# A nanobody against a YdhG-like protein, swap by swap

The starting design is a 122-residue nanobody that sits against a largely helical face of its target, a YdhG-like domain-containing protein from unclassified Chloroflexota. All structures and binding effects here are computed, and experiments would be needed to confirm them.

Target sequence: MNTHSITSGYSEEIRSLFDAARKRILDILPDCKEEWDFQAGLLGFCLADGYKGTIFTLMPAKGHVTFGFYNGGSLSDPHHLLEGTGKVHRHIKLRTVEQLNSAGFFHLLVTALDASKVRLGV

Starting nanobody: QVQLVESGGGSVQPGESLRLSCQASGRSFNILMMAWYRQAPGKQRELVARIFGDGYTGYGDSAWGRFTISRDNTRNTVYLQMTSLNVEDTAVYYCNGYVTGPSDPDRIYRYWGRGTQVTVSS

Modelled complex:
């Protein structure tokens, strides 16, 4: 199965940003399971089976890549990067590689990973 | 390539203090985060404390109010000052670090030390 099929209809800039975000997650979490959801148009990053096992999601959009955080409403977010009003999920709209490389984004990734490991018992 | 070397472990009595050190060595690397984790026999590894490149710190529940993480950037060394130690602090303490690599500055590399034993017994 082609790992880029959900990005094939998007600009080269969006495909490149999606790939950069995916690589950043795998640098931090090399043992996660990637789950492609072609109906929803997103890539999930999971430490356990089932919906609750998902930690991050990546979804391409016309002008950004949506970087999703499971249970993001309960995460420490000292740089106020998280967006959304749902009960559980939060996200960041990535528009540049510089956002991905920022100190605040890195803080949030590591915080989310540790919180997810505690939640999942892994 | 970066190496993380812990020191300062040993045996102490309840109520005493220890200072752990972790020195990062290698060629021109940027340290994004250094952390201490611990693992007691039969338990999962848990976060003790972390310090980011910008100086922001975080603590696990077990360390709150008793342990302090600090760093010396001139020596690429991170310290864990542990006070009011009790038997439940007996564990192997591991240094963990995230750095950027010299050949791909957008990639993050994760390193672990071999650990240092802390034993608290009367």
């Amino acid at each position: 199965m082609n790992t880029h099929s959900i990005t094939s209809g998007y600009s080269e800039e969006i495909r490149s940003l999606f790939d950069a975000a995916r690589k950043r997650i795998l640098d931090i979490l090399p043992d996660c399971k990637e789950e492609w959801d072609f109906q929803a148009g997103l890539l999930g990053f999971c430490l356990a089976d089932g919906y609750k096992g998902t930690i991050f999601t990546l979804m391409p959009a016309k002008g950004h890549v949506t970087f999703g955080f499971y249970n993001g409403g309960s995460l420490s977010d000292p740089h106020h990067l998280l967006e959304g009003t749902g009960k559980v999920h939060r996200h960041i709209k990535l528009r540049t590689v510089e956002q991905l490389n920022s100190a605040g984004f890195f803080h949030l990734l590591v915080t989310a990973l540790d919180a997810s490991k505690v939640r999942l018992g892994v | 390539q970066v190496q993380l070397v812990e020191s300062g472990g040993g045996s102490v009595q309840p109520g005493e203090s220890l200072r752990l050190s972790c020195q990062a060595s290698g060629r021109s690397f940027n340290i994004l985060m250094m952390a201490w984790y611990r693992q007691a026999p039969g338990k999962q590894r848990e976060l003790v404390a972390r310090i980011f490149g910008d100086g922001y710190t975080g603590y696990g529940d077990s360390a709150w109010g008793r342990f302090t993480i600090s760093r010396d950037n001139t020596r690429n060394t991170v310290y864990l000052q542990m006070t009011s130690l009790n038997v439940e602090d007996t564990a192997v303490y591991y240094c963990n670090g995230y750095v950027t690599g010299p050949s791909d500055p957008d990639r993050i590399y994760r390193y672990w030390g071999r650990g240092t034993q802390v034993t608290v017994s009367s």

Residues are numbered sequentially along each chain, without an antibody numbering scheme.

The nanobody's Leu32 and Met33 in CDR1, Phe52 in CDR2, and Tyr98 and Ile108 in CDR3 gather around the target's Phe106. To one side, the binder's Tyr56 lies against target Pro78 and His107, while binder Arg50 forms a salt bridge with target Asp114. To the other, CDR3 runs along target Arg24, Asp27 and Ile28. Framework residues Tyr37 and Gln44 add hydrogen bonds to target Asp114 and Gly121, respectively.

Each round changes binder residues in the current lead, the best design so far, and is compared with it.

## Round 1: Ser28 to Ile, Tyr98 to Trp, Asp106 to Thr

With these three swaps, predicted affinity rises sharply. Binder position 28, in CDR1, makes no steady contact before or after. Trp98 offers a larger ring to the same partners, target Ile28 and Phe106. Thr106, in CDR3, keeps a backbone hydrogen bond to target Arg24 and trades Asp's bond to Asn101 for nonpolar contact with Ala20 and Val97.

The pose also shifts: binder Tyr37 and Gln44 lose their bonds, while Asn30 bonds to the backbone of target Asn101 and Asp54 to target His79. This round cannot apportion the credit, and all three swaps carry forward as the current lead.

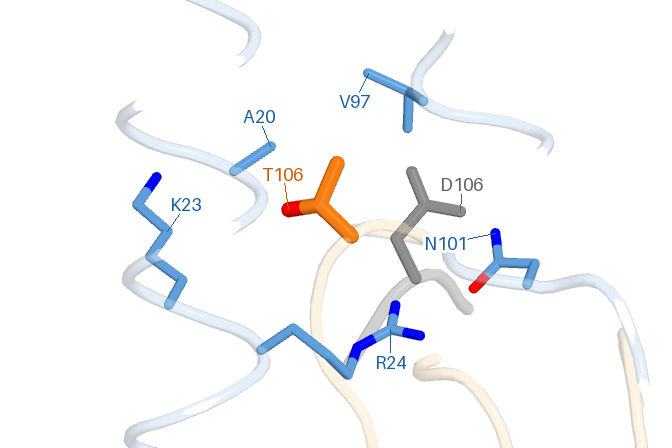
Asp106 to Thr near target Ala20, Arg24, Val97 and Asn101, with the old side chain gray, the new one orange and target residues blue. These views use one predicted model apiece and draw its polar contacts as dashes; the text follows the consensus of the predictions, so the two can differ.

## Round 2: Arg50 to Gly

Predicted affinity falls steeply when Arg50 becomes Gly. This CDR2 arginine pairs with target Asp114, and glycine has no side chain to replace it. The variant cannot be placed reliably on the target, suggesting that the salt bridge helps anchor the complex.

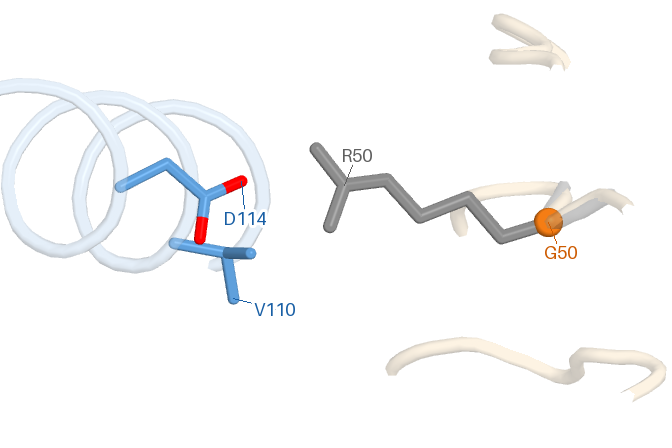
Arg50 to Gly, laid onto the earlier pose, with target Val110 and Asp114.

## Round 3: Leu32 to Met, Phe52 to Arg, Asp54 to Gly

Together, these swaps bring a large fall in predicted affinity. In the current lead, Leu32 touches target Asn101 and Phe106, Phe52 covers Phe106, His107 and Val110, and Asp54 in CDR2 hydrogen-bonds to His79 and His107. The variant has no dependable pose. Putting a charge on a mostly nonpolar patch and removing the histidines' partner could both hurt, but no single swap can be blamed.

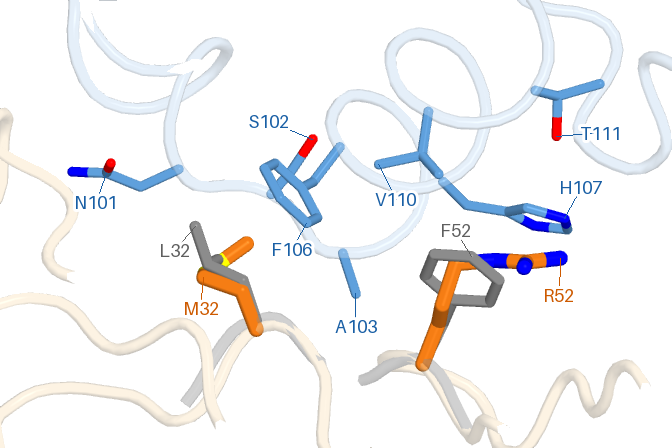
Phe52 to Arg and Leu32 to Met, laid onto the earlier pose, with target Asn101, Phe106, His107 and Val110.

## Round 4: Asn30 to Ser, Thr100 to Glu, Ile108 to Asp

This combination lowers predicted affinity greatly. Beforehand, Asn30 in CDR1 and Thr100 in CDR3 both meet target Asn101, while Ile108 rests against Arg24, Asp27 and Phe106. The variant's placement is too uncertain to give new contacts. An aspartate beside the target's Asp27 and Phe106 is a plausible problem, though its effect is not isolated.

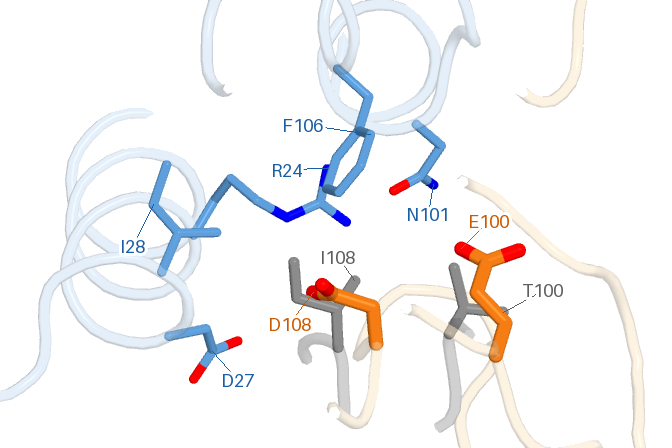
Ile108 to Asp and Thr100 to Glu, with target Arg24, Asp27, Asn101 and Phe106.

## Round 5: Tyr56 to Arg

Arg in place of Tyr56 makes predicted affinity fall. The tyrosine lies against target Pro78 and His107. Arginine keeps Pro78 and hydrogen-bonds to His79 but leaves His107, and the bonds from binder Asn30 to target Asn101 and from Asp54 to His107 disappear. The new bond apparently does not make up for the lost ring.

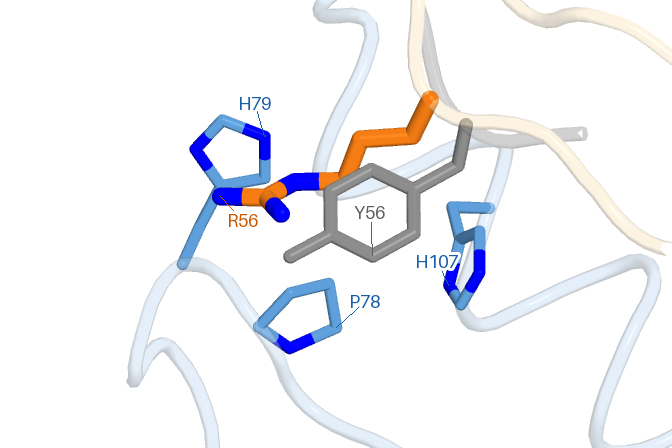
Tyr56 to Arg beside target Pro78, His79 and His107.

## Round 6: Met33 to Ser

Predicted affinity falls on swapping Met33 for Ser. Methionine reaches the ring of target Phe106, which the short, polar serine only grazes. Binder Asn30 and Leu32 also lose touch with target Asn101. Thinner nonpolar cover over Phe106 is a likely cause.

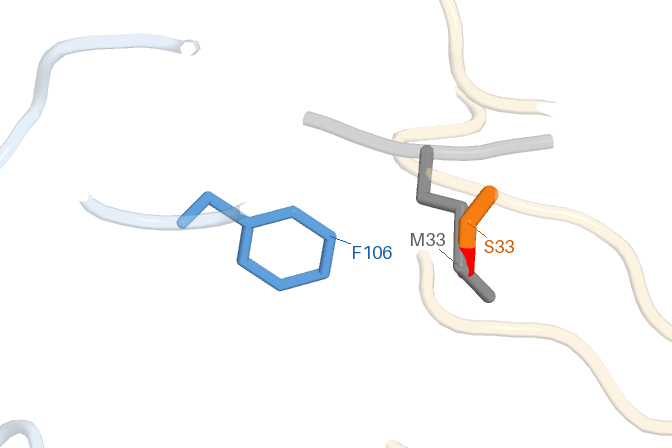
Met33 to Ser next to target Phe106.

## Round 7: Tyr56 to Asp

With Asp at position 56, predicted affinity falls a long way. Aspartate touches and hydrogen-bonds to target His107 but gives up Pro78, and binder Asp54 loses its own bond to His107. The neighboring carboxylates may compete for that histidine, and neither supplies tyrosine's broad, flat surface.

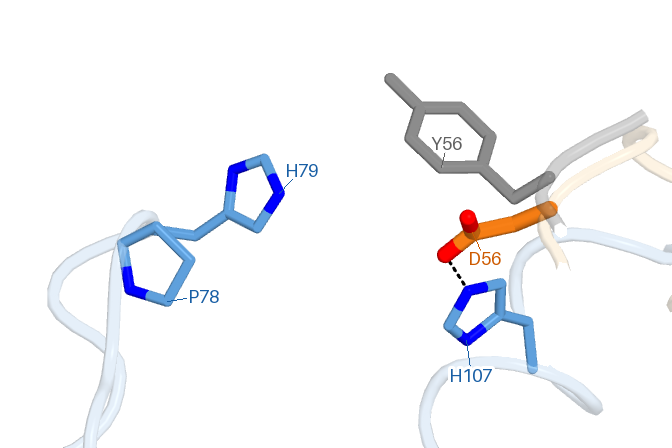
Tyr56 to Asp beside target Pro78, His79 and His107.

## Round 8: Met33 to Ile

Changing Met33 to Ile causes a steep fall in predicted affinity. Methionine's contact with target Phe106 gives way to an unsettled pose. Isoleucine is also nonpolar, but it branches close to the backbone. Taken with the serine result, this suggests that the site needs methionine's reach and flexibility.

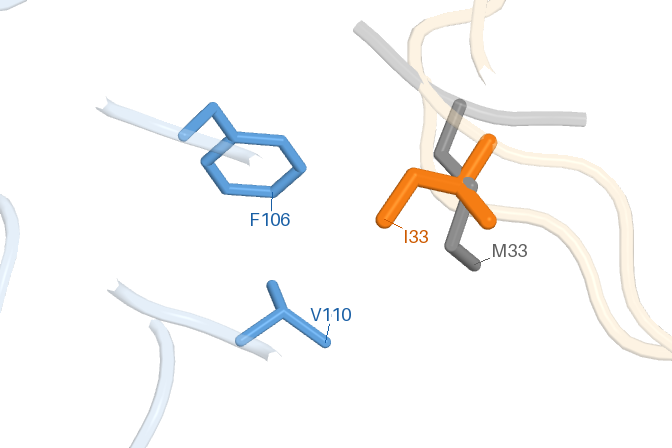
Met33 to Ile near target Phe106 and Val110.

## Round 9: Arg107 to Asp

Reversing the charge at position 107 leaves predicted affinity about level. In CDR3, Arg107 touches target Lys23 and forms a salt bridge with Asp27; aspartate bridges to Lys23 instead. Binder Thr106 gains a backbone bond to Lys23, while Ile108 loses its backbone bond to Asp27 and its contact with Phe106. The target offers both charges here, which probably lets either residue find a partner. The current lead keeps Arg107.

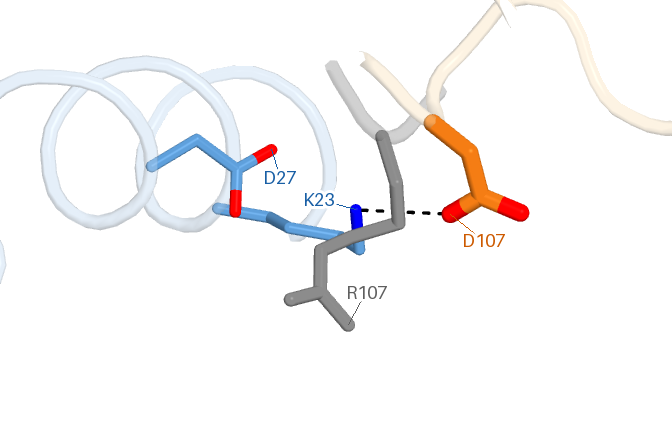
Arg107 to Asp with target Lys23 and Asp27.

## Round 10: Tyr56 to Trp

Predicted affinity holds roughly steady with Trp replacing Tyr56. Tryptophan covers target Pro78 and His107 as tyrosine does. The Asn30 and Asp54 bonds lost in round 5 vanish here too, so their loss alone is unlikely to explain that earlier fall. A ring spanning both target residues better accounts for the results at this position. Tyr56 stays.

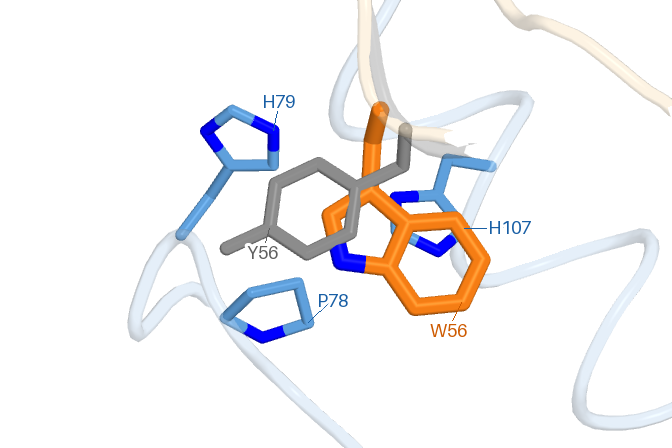
Tyr56 to Trp beside target Pro78, His79 and His107.

## Round 11: Arg50 to Phe

Phe at position 50 sends predicted affinity far down. It cannot form arginine's salt bridge with target Asp114, and no trustworthy pose emerges. Since a bulky ring fares poorly just as glycine does, the charge probably matters beyond simply filling space.

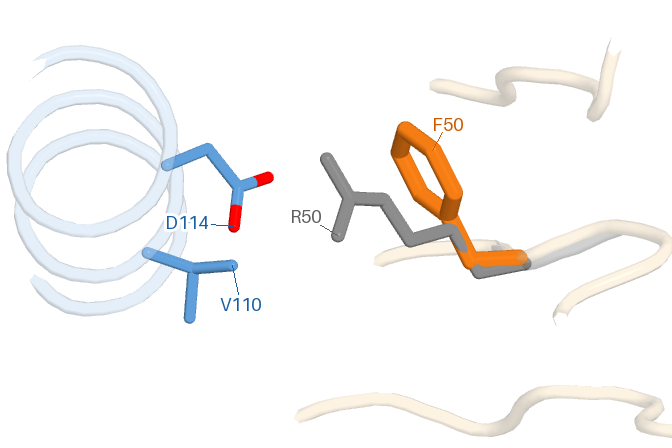
Arg50 to Phe, laid onto the earlier pose, with target Val110 and Asp114.

## Round 12: Trp98 to Tyr

Returning Trp98 to Tyr lowers predicted affinity. Tryptophan spans target Ile28 and Phe106, whereas tyrosine in this design retains only Phe106. The larger ring seems to suit that nonpolar pair better. This supports a contribution from Trp98 in round 1, without showing that it explains the whole gain.

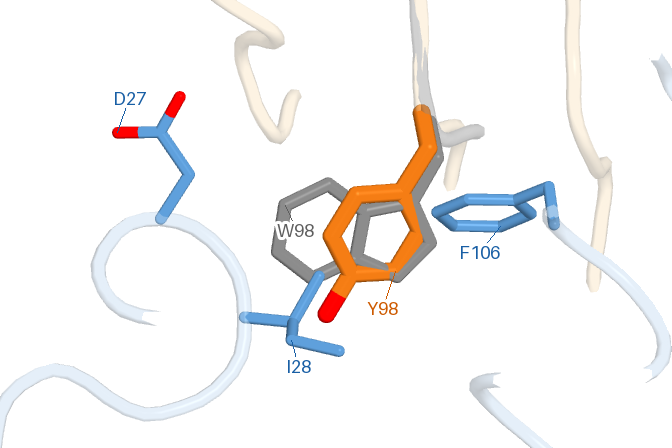
Trp98 to Tyr with target Asp27, Ile28 and Phe106.

## Round 13: Leu32 to Asn

When Leu32 becomes Asn, predicted affinity rises. Leucine touches target Asn101 and Phe106; asparagine keeps only Phe106, and binder Trp98 gains contact with target Asp27. The smaller side chain may let its neighbors settle, but the contacts do not clearly explain the gain. This variant becomes the current lead.

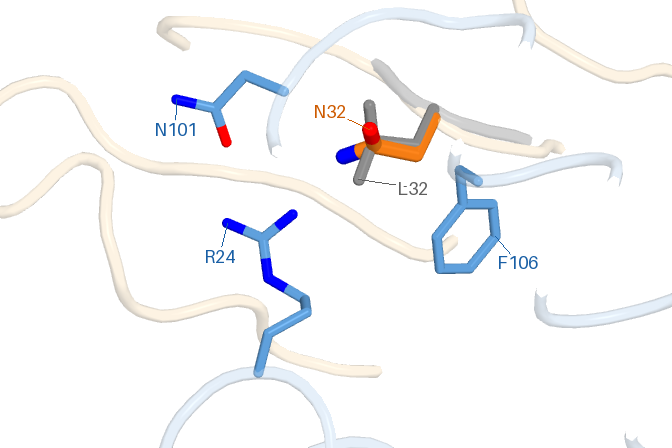
Leu32 to Asn near target Arg24, Asn101 and Phe106.

## Round 14: Phe52 to Val

A large fall in predicted affinity follows the swap of Phe52 to Val. Phenylalanine covers target Phe106, His107 and Val110, while valine touches only Ala103. Binder Asp54 also loses its bond to His107. New bonds from binder Tyr37 and Arg50 to target Asp114 and Thr111, respectively, do not compensate. Valine is probably too small to cover this patch.

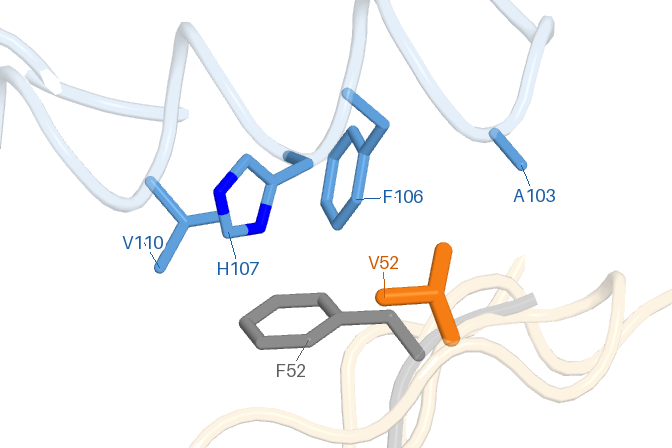
Phe52 to Val with target Ala103, Phe106, His107 and Val110.

## Round 15: Gly101 to Tyr

Predicted affinity rises with Tyr in place of the binder's Gly101. Neither residue makes steady contact with the target, so direct contacts do not explain the result. Replacing a flexible glycine might steady CDR3, though that is conjecture. The swap carries forward.

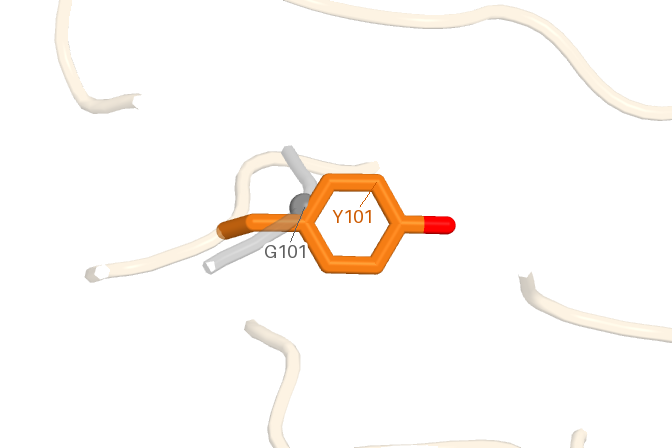
Gly101 to Tyr, with no target residue close enough to be drawn.

## The resulting design

The best design overall comes from round 15 and combines Ser28 to Ile, Leu32 to Asn, Tyr98 to Trp, Gly101 to Tyr and Asp106 to Thr. Its predicted affinity is far above that of the start, and its interface is modelled with confidence.

Final nanobody: QVQLVESGGGSVQPGESLRLSCQASGRIFNINMMAWYRQAPGKQRELVARIFGDGYTGYGDSAWGRFTISRDNTRNTVYLQMTSLNVEDTAVYYCNGWVTYPSDPTRIYRYWGRGTQVTVSS

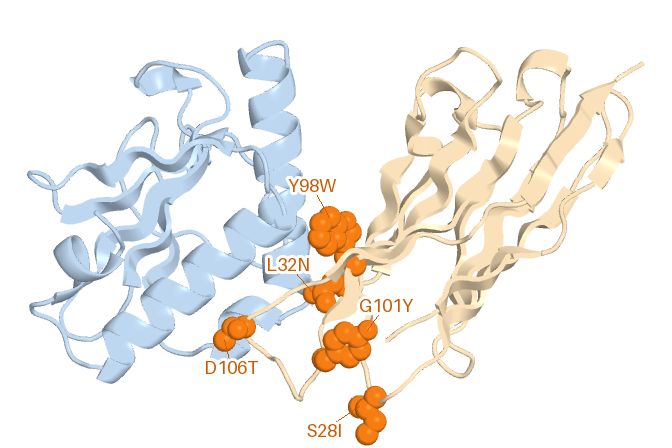
The whole final complex, with the target pale blue, the binder pale orange and side chains that differ from the start as orange spheres.

## What this target wants from a binder

The predictions favor close cover of the nonpolar surface around target Phe106: a long, flexible Met at binder position 33, an aromatic Phe at 52 and a large Trp at 98, with a compact Asn at 32. They also favor a positive Arg50 opposite target Asp114, and a ring at 56, either Tyr or Trp, across target Pro78 and His107.

Binder Asp54, bonded to target His79 and His107, and Ile108, against Arg24, Asp27 and Phe106, look worth keeping, although neither is tested alone. Position 107 tolerates either charge, and Tyr is favored over Gly at binder position 101 despite making no steady contact.

The predictions argue against removing the charge at 50, shortening or branching the side chain at 33, shrinking the rings at 52 or 98, and trading the ring at 56 for a charged side chain, even one that makes a new hydrogen bond.